Mutations in a minibinder against thymocyte nuclear protein 1

The binder covered a polar, largely basic surface on thymocyte nuclear protein 1 from Mortierellaceae, formed by a helical stretch and nearby loops. All structures and effects reported here were predicted by a structural model and remain untested.

Target sequence: MKTRSKRQADASGETSGSTEVNTPVAKKIRGIKAVDKPAILKSSKSEQTAEAPKDQNVNGDKADRTSVWLMKSEPDTFSIDDLIKSKDSTSQWDGVRNHEAKNLMKHNMKVGDTILFYHSNTKEPGIVGLAKVAKDSYPDYTAFDPKSPYYDAKSTEDDPRWYMVDVKFDRKLRRVITLKEMQIYKDKELKNMRLLNRGRLSVLPVSNDELDFILKIEQEDKTEE

Starting binder, 63 residues: QLSFEEYKKKLIEKAKDMDEDQAYEELEYVFDHSDLDDDQYDEMYEIVEATIKAKKLKKELAQ

The predicted pose of the binder on its target:
Amino acid sequence: MKTRSKRQADASGETSGSTEVNTPVAKKIRGIKAVDKPAILKSSKSEQTAEAPKDQNVNGDKADRTSVWLMKSEPDTFSIDDLIKSKDSTSQWDGVRNHEAKNLMKHNMKVGDTILFYHSNTKEPGIVGLAKVAKDSYPDYTAFDPKSPYYDAKSTEDDPRWYMVDVKFDRKLRRVITLKEMQIYKDKELKNMRLLNRGRLSVLPVSNDELDFILKIEQEDKTEE
Amino acid sequence: QLSFEEYKKKLIEKAKDMDEDQAYEELEYVFDHSDLDDDQYDEMYEIVEATIKAKKLKKELAQ
Repeated sequence: MKTRSKRQADASGETSGSTEVNTPVAKKIRGIKAVDKPAILKSSKSEQTAEAPKDQNVNGDKADRTSVWLMKSEPDTFSIDDLIKSKDSTSQWDGVRNHEAKNLMKHNMKVGDTILFYHSNTKEPGIVGLAKVAKDSYPDYTAFDPKSPYYDAKSTEDDPRWYMVDVKFDRKLRRVITLKEMQIYKDKELKNMRLLNRGRLSVLPVSNDELDFILKIEQEDKTEE
Repeated sequence: QLSFEEYKKKLIEKAKDMDEDQAYEELEYVFDHSDLDDDQYDEMYEIVEATIKAKKLKKELAQ
């Protein structure tokens, strides 16, 4: 589903709350680790040896490879061919109105990241091509225009709620890797793929292992199923 | 109207009776209707994920 969530502010009443805003002065609560010198004791346990366990980023990657994303578009609204025909084969990815998806774009996507361009809400949904993030996130200005279908009265230039990136075409896949085909691997190579576990989002992280597998099956002829 | 801690408590209680899609939708609803920030979103998101994981594990153990 394209992320067109129409939140029309019908105006009306919001109401309520006369309770004033209490800024939660709580300086960004954080578990402080006020470690007292546990002098009194004998030994303290050794702490973690590394502080940032080369933990995986939101895409599940541990290597320093470029991050990978899957981004859904309804082809009747904006297909991969429409991206190809755009100026410089580049388009802004506006209209995302889901907070999870927006935060991925705002905080985690970087220029040069790989995008799996996915056609949703069509007879054969699937990955149809590759693209790249061409511009780091910036405020989605369609949220500021009352005439836009993506308008959101709570998003202002001084305090934007919604963000977008630019996306540039890279290549079409040799064949569509359909959702049906990917489901065959749901308990195998794609068992952790977010598309197969939480498929309602329109912007999803993908690991490089998952990308590599998808590109591998792209090169195989899918004659059995 | 509600503080961040009150939003967290309410979400934890509601999520116990929600399926996964409902829980993520409730989180979106809370943020659509509040002025909480992105760091607070990340914290509540991790709470939702932990709650859903715990429910799945208990369900598997109970068979």

The binder's second helix lay against target Asn98, His99 and Glu100 and reached Lys154, Arg161, Arg198 and Arg200. Its third helix also met His99, Glu100 and Arg198, along with Lys102, Lys106 and His107. Each mutant was compared with the parent sequence, the best design up to that point. All mutations were in the binder.

The first mutant carried Thr51→Val, at a third-helix position without lasting target contact. Its predicted binding was on par with the parent sequence, and it was not retained. The binder took a different pose, but valine likewise stayed off the target.

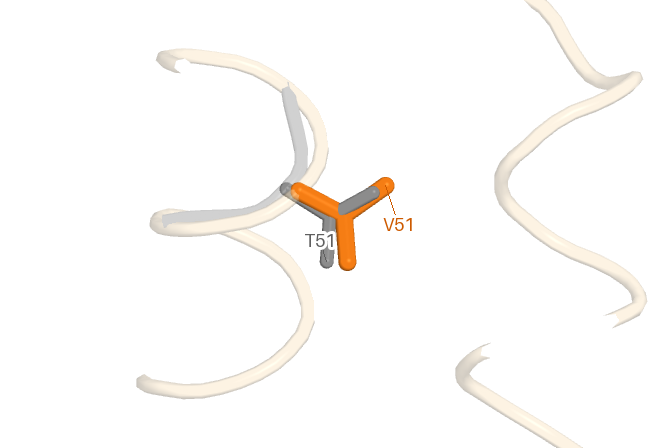
Thr51→Val, with the old binder laid onto the new pose and no target residue in range; close-ups show old side chains in gray, new ones in orange and target residues in blue. Throughout, dashed lines are the polar contacts of just the one model drawn; the text follows the consensus of the predictions, so the two can differ.

The next mutant combined Gln1→Gly, Glu28→Gln and Asp38→His. Gln1 was free of the target, while Glu28 hydrogen-bonded to target Asn98 and the backbone of His99 and Glu100. Asp38 formed salt bridges with target Lys102 and Lys106 and a hydrogen bond with His107. The predicted effect was much weaker binding. No reliable pose emerged. Losing two acids that faced a basic surface was a plausible cause, although no mutation was isolated.

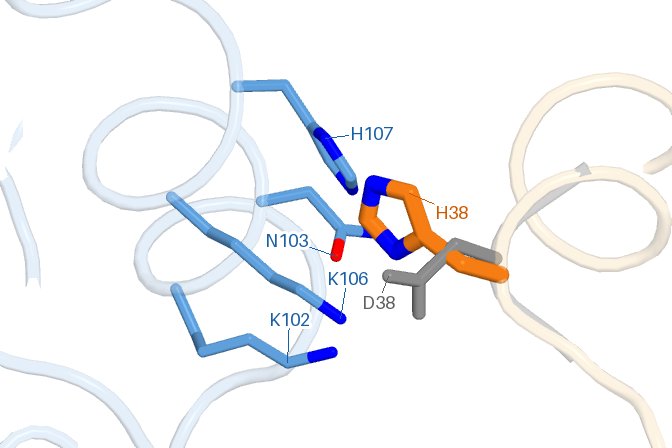
Asp38→His laid onto the earlier pose, with target Lys102, Asn103, Lys106 and His107.

Glu26→Phe changed a second-helix residue that had no regular partner on the target. The change was predicted to impair binding. The pose changed and phenylalanine found no partner either, so the contacts left the loss unexplained.

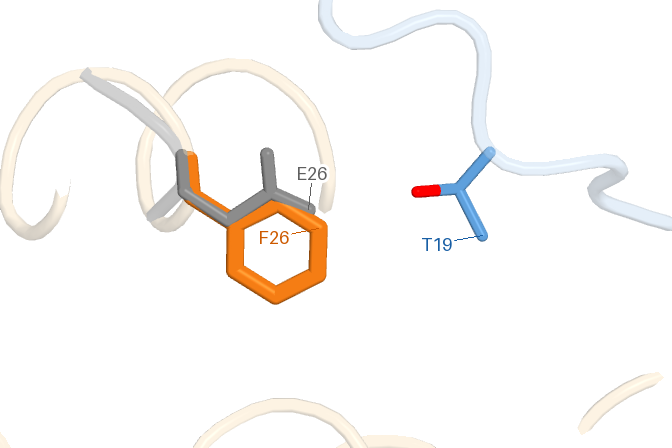
Glu26→Phe, with the old binder laid onto the new pose, and target Thr19.

His33→Tyr replaced a second-helix residue that only grazed target Lys154. Predicted binding deteriorated sharply. The model could not place this mutant with confidence, and so slight an original contact did not explain why.

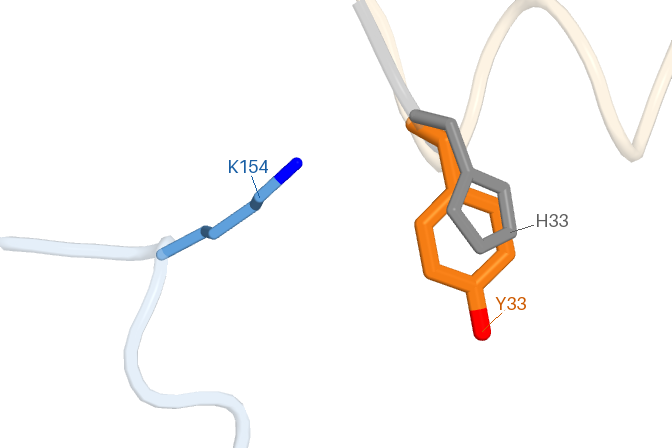
His33→Tyr laid onto the earlier pose, with target Lys154.

Glu28→Lys reversed the charge of the second-helix residue bonded to target Asn98 and the backbone of His99 and Glu100. This mutant was expected to bind far more weakly than the parent sequence. It had no dependable pose. A carboxylate can accept hydrogen bonds from backbone amides and lysine cannot, which probably removed an anchor.

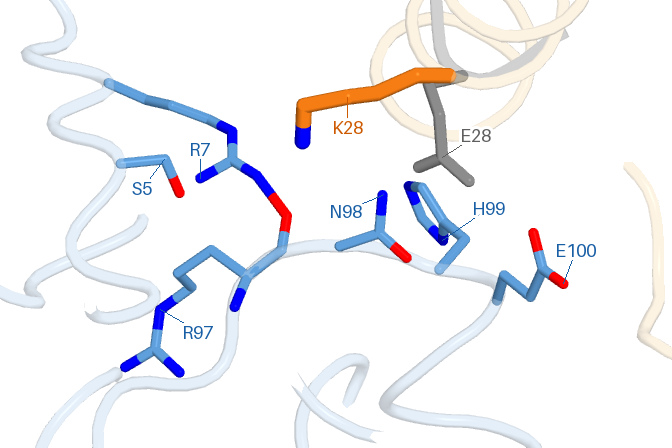
Glu28→Lys laid onto the earlier pose, with target Ser5, Arg7, Arg97, Asn98, His99 and Glu100.

Tyr41→Lys altered a third-helix residue that rested against target His99 and Glu100 and hydrogen-bonded to the Glu100 backbone. The computed effect was a large loss of binding. The pose became uncertain, suggesting that a flexible, charged chain could not replace the flat ring, even beside an acidic target residue.

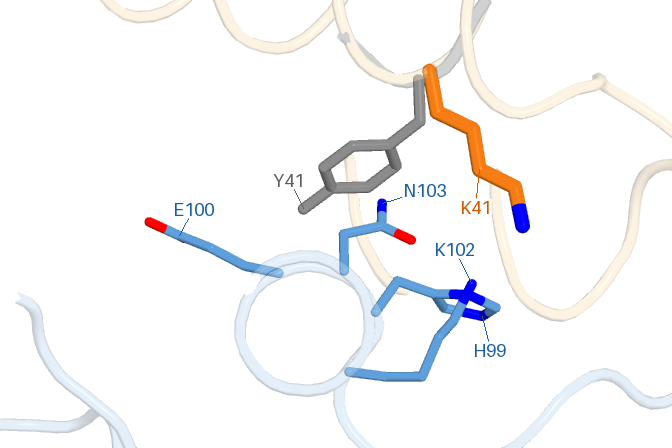
Tyr41→Lys laid onto the earlier pose, with target His99, Glu100, Lys102 and Asn103.

Phe4→Leu, Ile12→Lys and Tyr45→Leu were introduced together. The two first-helix residues made no sustained target contact, whereas Tyr45, in the third helix, leaned on target Glu100 and hydrogen-bonded to it and Arg198. The predicted result was enhanced binding, and this mutant became the parent sequence. In a different pose, Leu45 kept the contact with Glu100 without either hydrogen bond, while Leu4 and Lys12 remained off the interface. Those bonds were apparently dispensable, but the gain could not be assigned to one mutation.

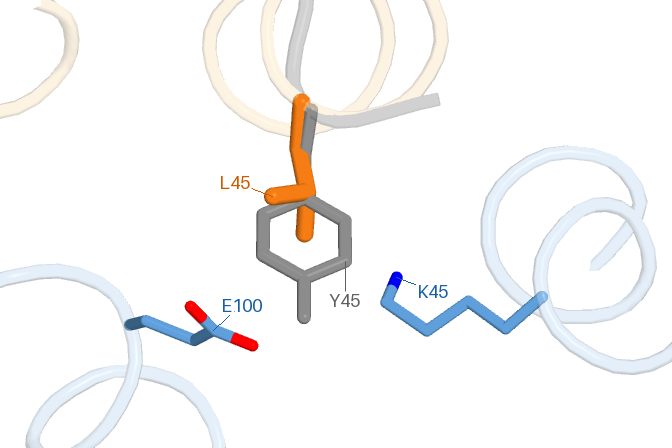
Tyr45→Leu, with the old binder laid onto the new pose, and target Lys45 and Glu100.

Glu28→Tyr replaced the acid that still lay against target Asn98 and His99 and bonded to the backbone of His99 and Glu100. Modelled binding fell steeply. No convincing pose remained. A bulky ring seemed no more able than lysine to take over the carboxylate's hydrogen bonds.

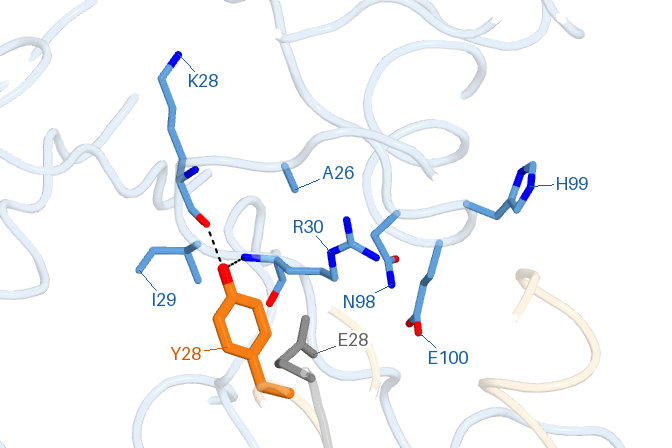
Glu28→Tyr, with target Ala26, Lys28, Ile29, Arg30, Asn98, His99 and Glu100.

Asp39→Asn neutralized a third-helix residue with no persistent target contact. The mutant was expected to bind more weakly than the parent sequence. The pose shifted, and asparagine also made no contact. Reduced long-range attraction to the basic surface was one possible reason.

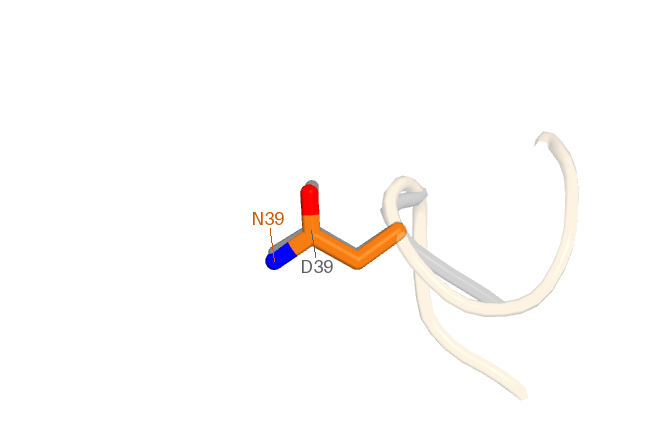
Asp39→Asn, with the old binder laid onto the new pose and no target residue in range.

Glu46→Ala removed another third-helix acid lacking a stable partner on the target. Binding was predicted to be neither stronger nor weaker, and the parent sequence was kept. The pose shifted with alanine still off the interface, indicating that not every negative charge mattered.

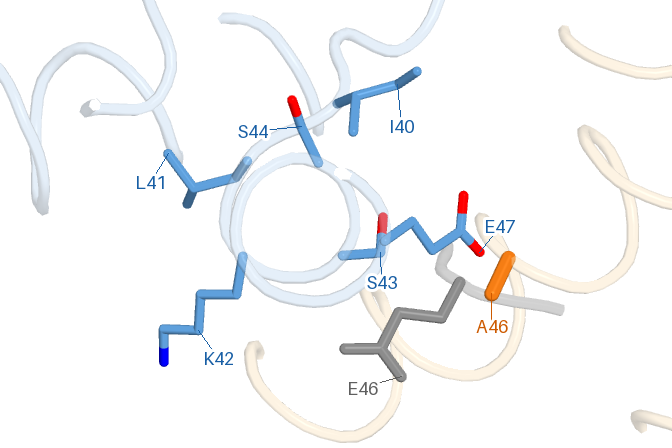
Glu46→Ala, with target Ile40, Leu41, Lys42, Ser43, Ser44 and Glu47.

Leu36→Tyr fell in the loop between the second and third helices, where leucine did not engage the target. Severe impairment of binding was predicted. Tyrosine made no lasting contact either, yet the pose changed. Leucine may have helped position the two helices, though the contacts did not show this.

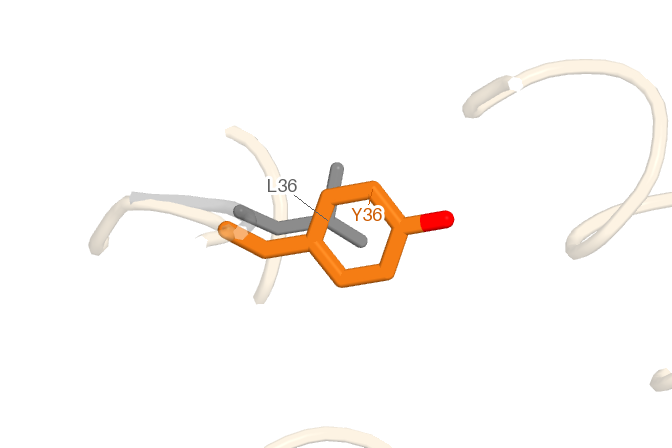
Leu36→Tyr, with the old binder laid onto the new pose and no target residue in range.

Phe31→Ala shortened a second-helix residue lying against target His99. Predicted binding improved, and the mutation entered the parent sequence. Alanine still touched His99 in a shifted pose, so the smaller side chain may have let the helix settle more comfortably.

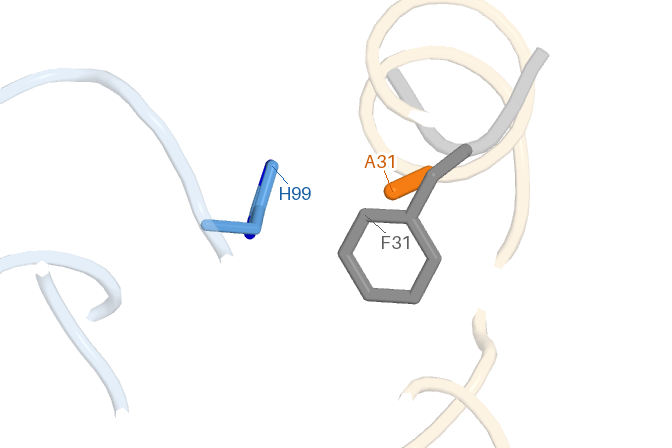
Phe31→Ala, with target His99.

Another mutant combined Tyr24→Phe, Ala31→Val and Asp38→Asn. Tyr24 had rested on target Arg198 and Ala31 on His99, while Asp38 had paired with Lys102 and Lys106 and contacted Asn103 and His107. Binding was expected to be far weaker than for the parent sequence. No trustworthy pose was found. Neutral asparagine could not preserve the salt bridges, but either accompanying mutation might also have contributed.

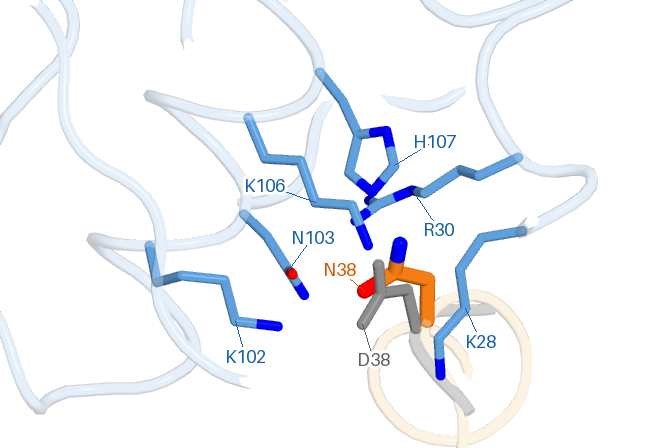
Asp38→Asn laid onto the earlier pose, with target Lys28, Arg30, Lys102, Asn103, Lys106 and His107.

Tyr41→Phe removed the hydroxyl from the residue that lay on target His99 and Glu100 and bonded to the Glu100 backbone. The predicted effect was stronger binding, and this mutant became the parent sequence. Phenylalanine kept both packing contacts without the hydrogen bond, although the shifted pose brought binder Glu28 near the like charge of target Glu100. Together with the lysine result, this suggested that the ring was what mattered.

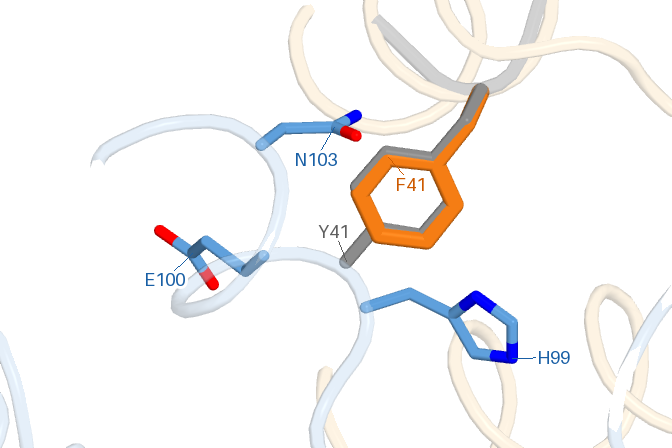
Tyr41→Phe, with the old binder laid onto the new pose, and target His99, Glu100 and Asn103.

Ala31→Val was then combined with Asp35→Arg and Leu36→Glu. Ala31 touched target His99, and neither loop residue held a target contact. A large impairment of binding was predicted. The binder's placement became unreliable. A branched residue in the helix, an added positive charge and loss of the loop leucine were all possible causes that could not be separated.

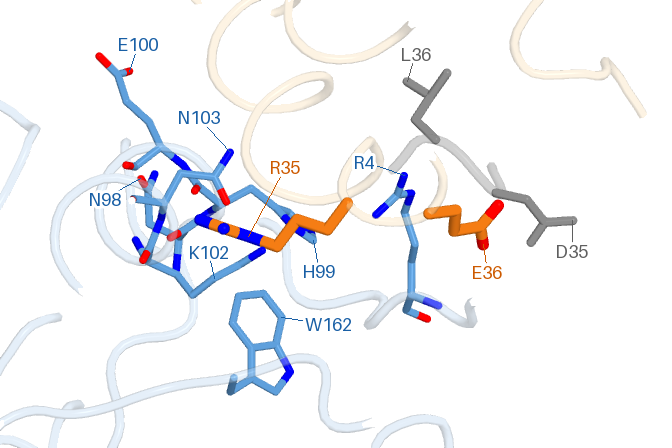
Asp35→Arg and Leu36→Glu laid onto the earlier pose, with target Arg4, Asn98, His99, Glu100, Lys102, Asn103 and Trp162.

Asp42→Pro replaced a third-helix residue that hydrogen-bonded to target Asn103. Computed binding deteriorated greatly. The model settled on no clear pose. Proline could not supply that side-chain bond and may also have distorted the helix next to Phe41.

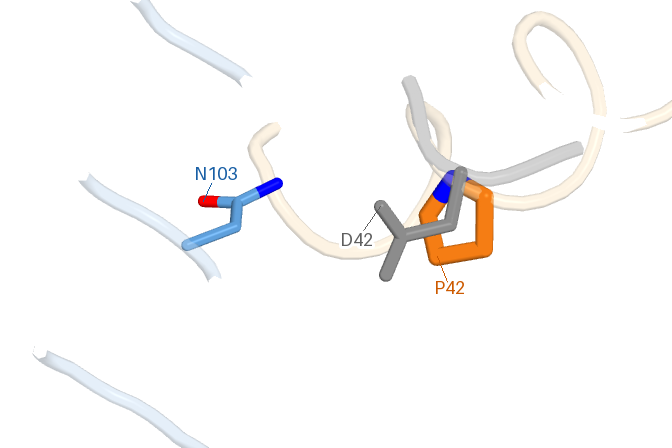
Asp42→Pro laid onto the earlier pose, with target Asn103.

The best design overall carried Phe4→Leu, Ile12→Lys, Phe31→Ala, Tyr41→Phe and Tyr45→Leu. Its interface was modelled with confidence, and its predicted binding was far better than that of the starting binder.

Final binder: QLSLEEYKKKLKEKAKDMDEDQAYEELEYVADHSDLDDDQFDEMLEIVEATIKAKKLKKELAQ

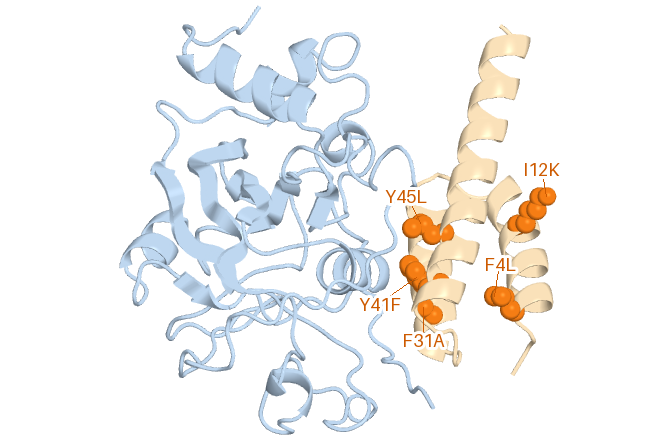
The final complex, with the target in pale blue, the binder in pale orange and side chains differing from the start as orange spheres.

The predictions favored a binder that met this target with well-placed acids and modest nonpolar contacts. Binder Glu28 supplied hydrogen bonds to target Asn98 and the backbone of His99 and Glu100, Asp38 paired with Lys102 and Lys106, and Asp42 bonded to Asn103. The support for Asp38 came only from combined mutants. Around target His99 and Glu100, the preferred binder residues were a small alanine at 31, a phenylalanine ring at 41 and, less certainly, leucine at 45. Binder Asp21 and Glu25 paired with target Arg200, Asp32 bonded to His99, and Tyr24 lay on Arg198, although none was tested alone.

The predictions disfavored replacing the acids at binder positions 28 and 38, placing lysine at 41 or proline at 42, and using valine at 31, though valine appeared only in combinations. They also favored leaving Glu26, His33, Leu36 and Asp39 in place, despite their having little or no contact with the target.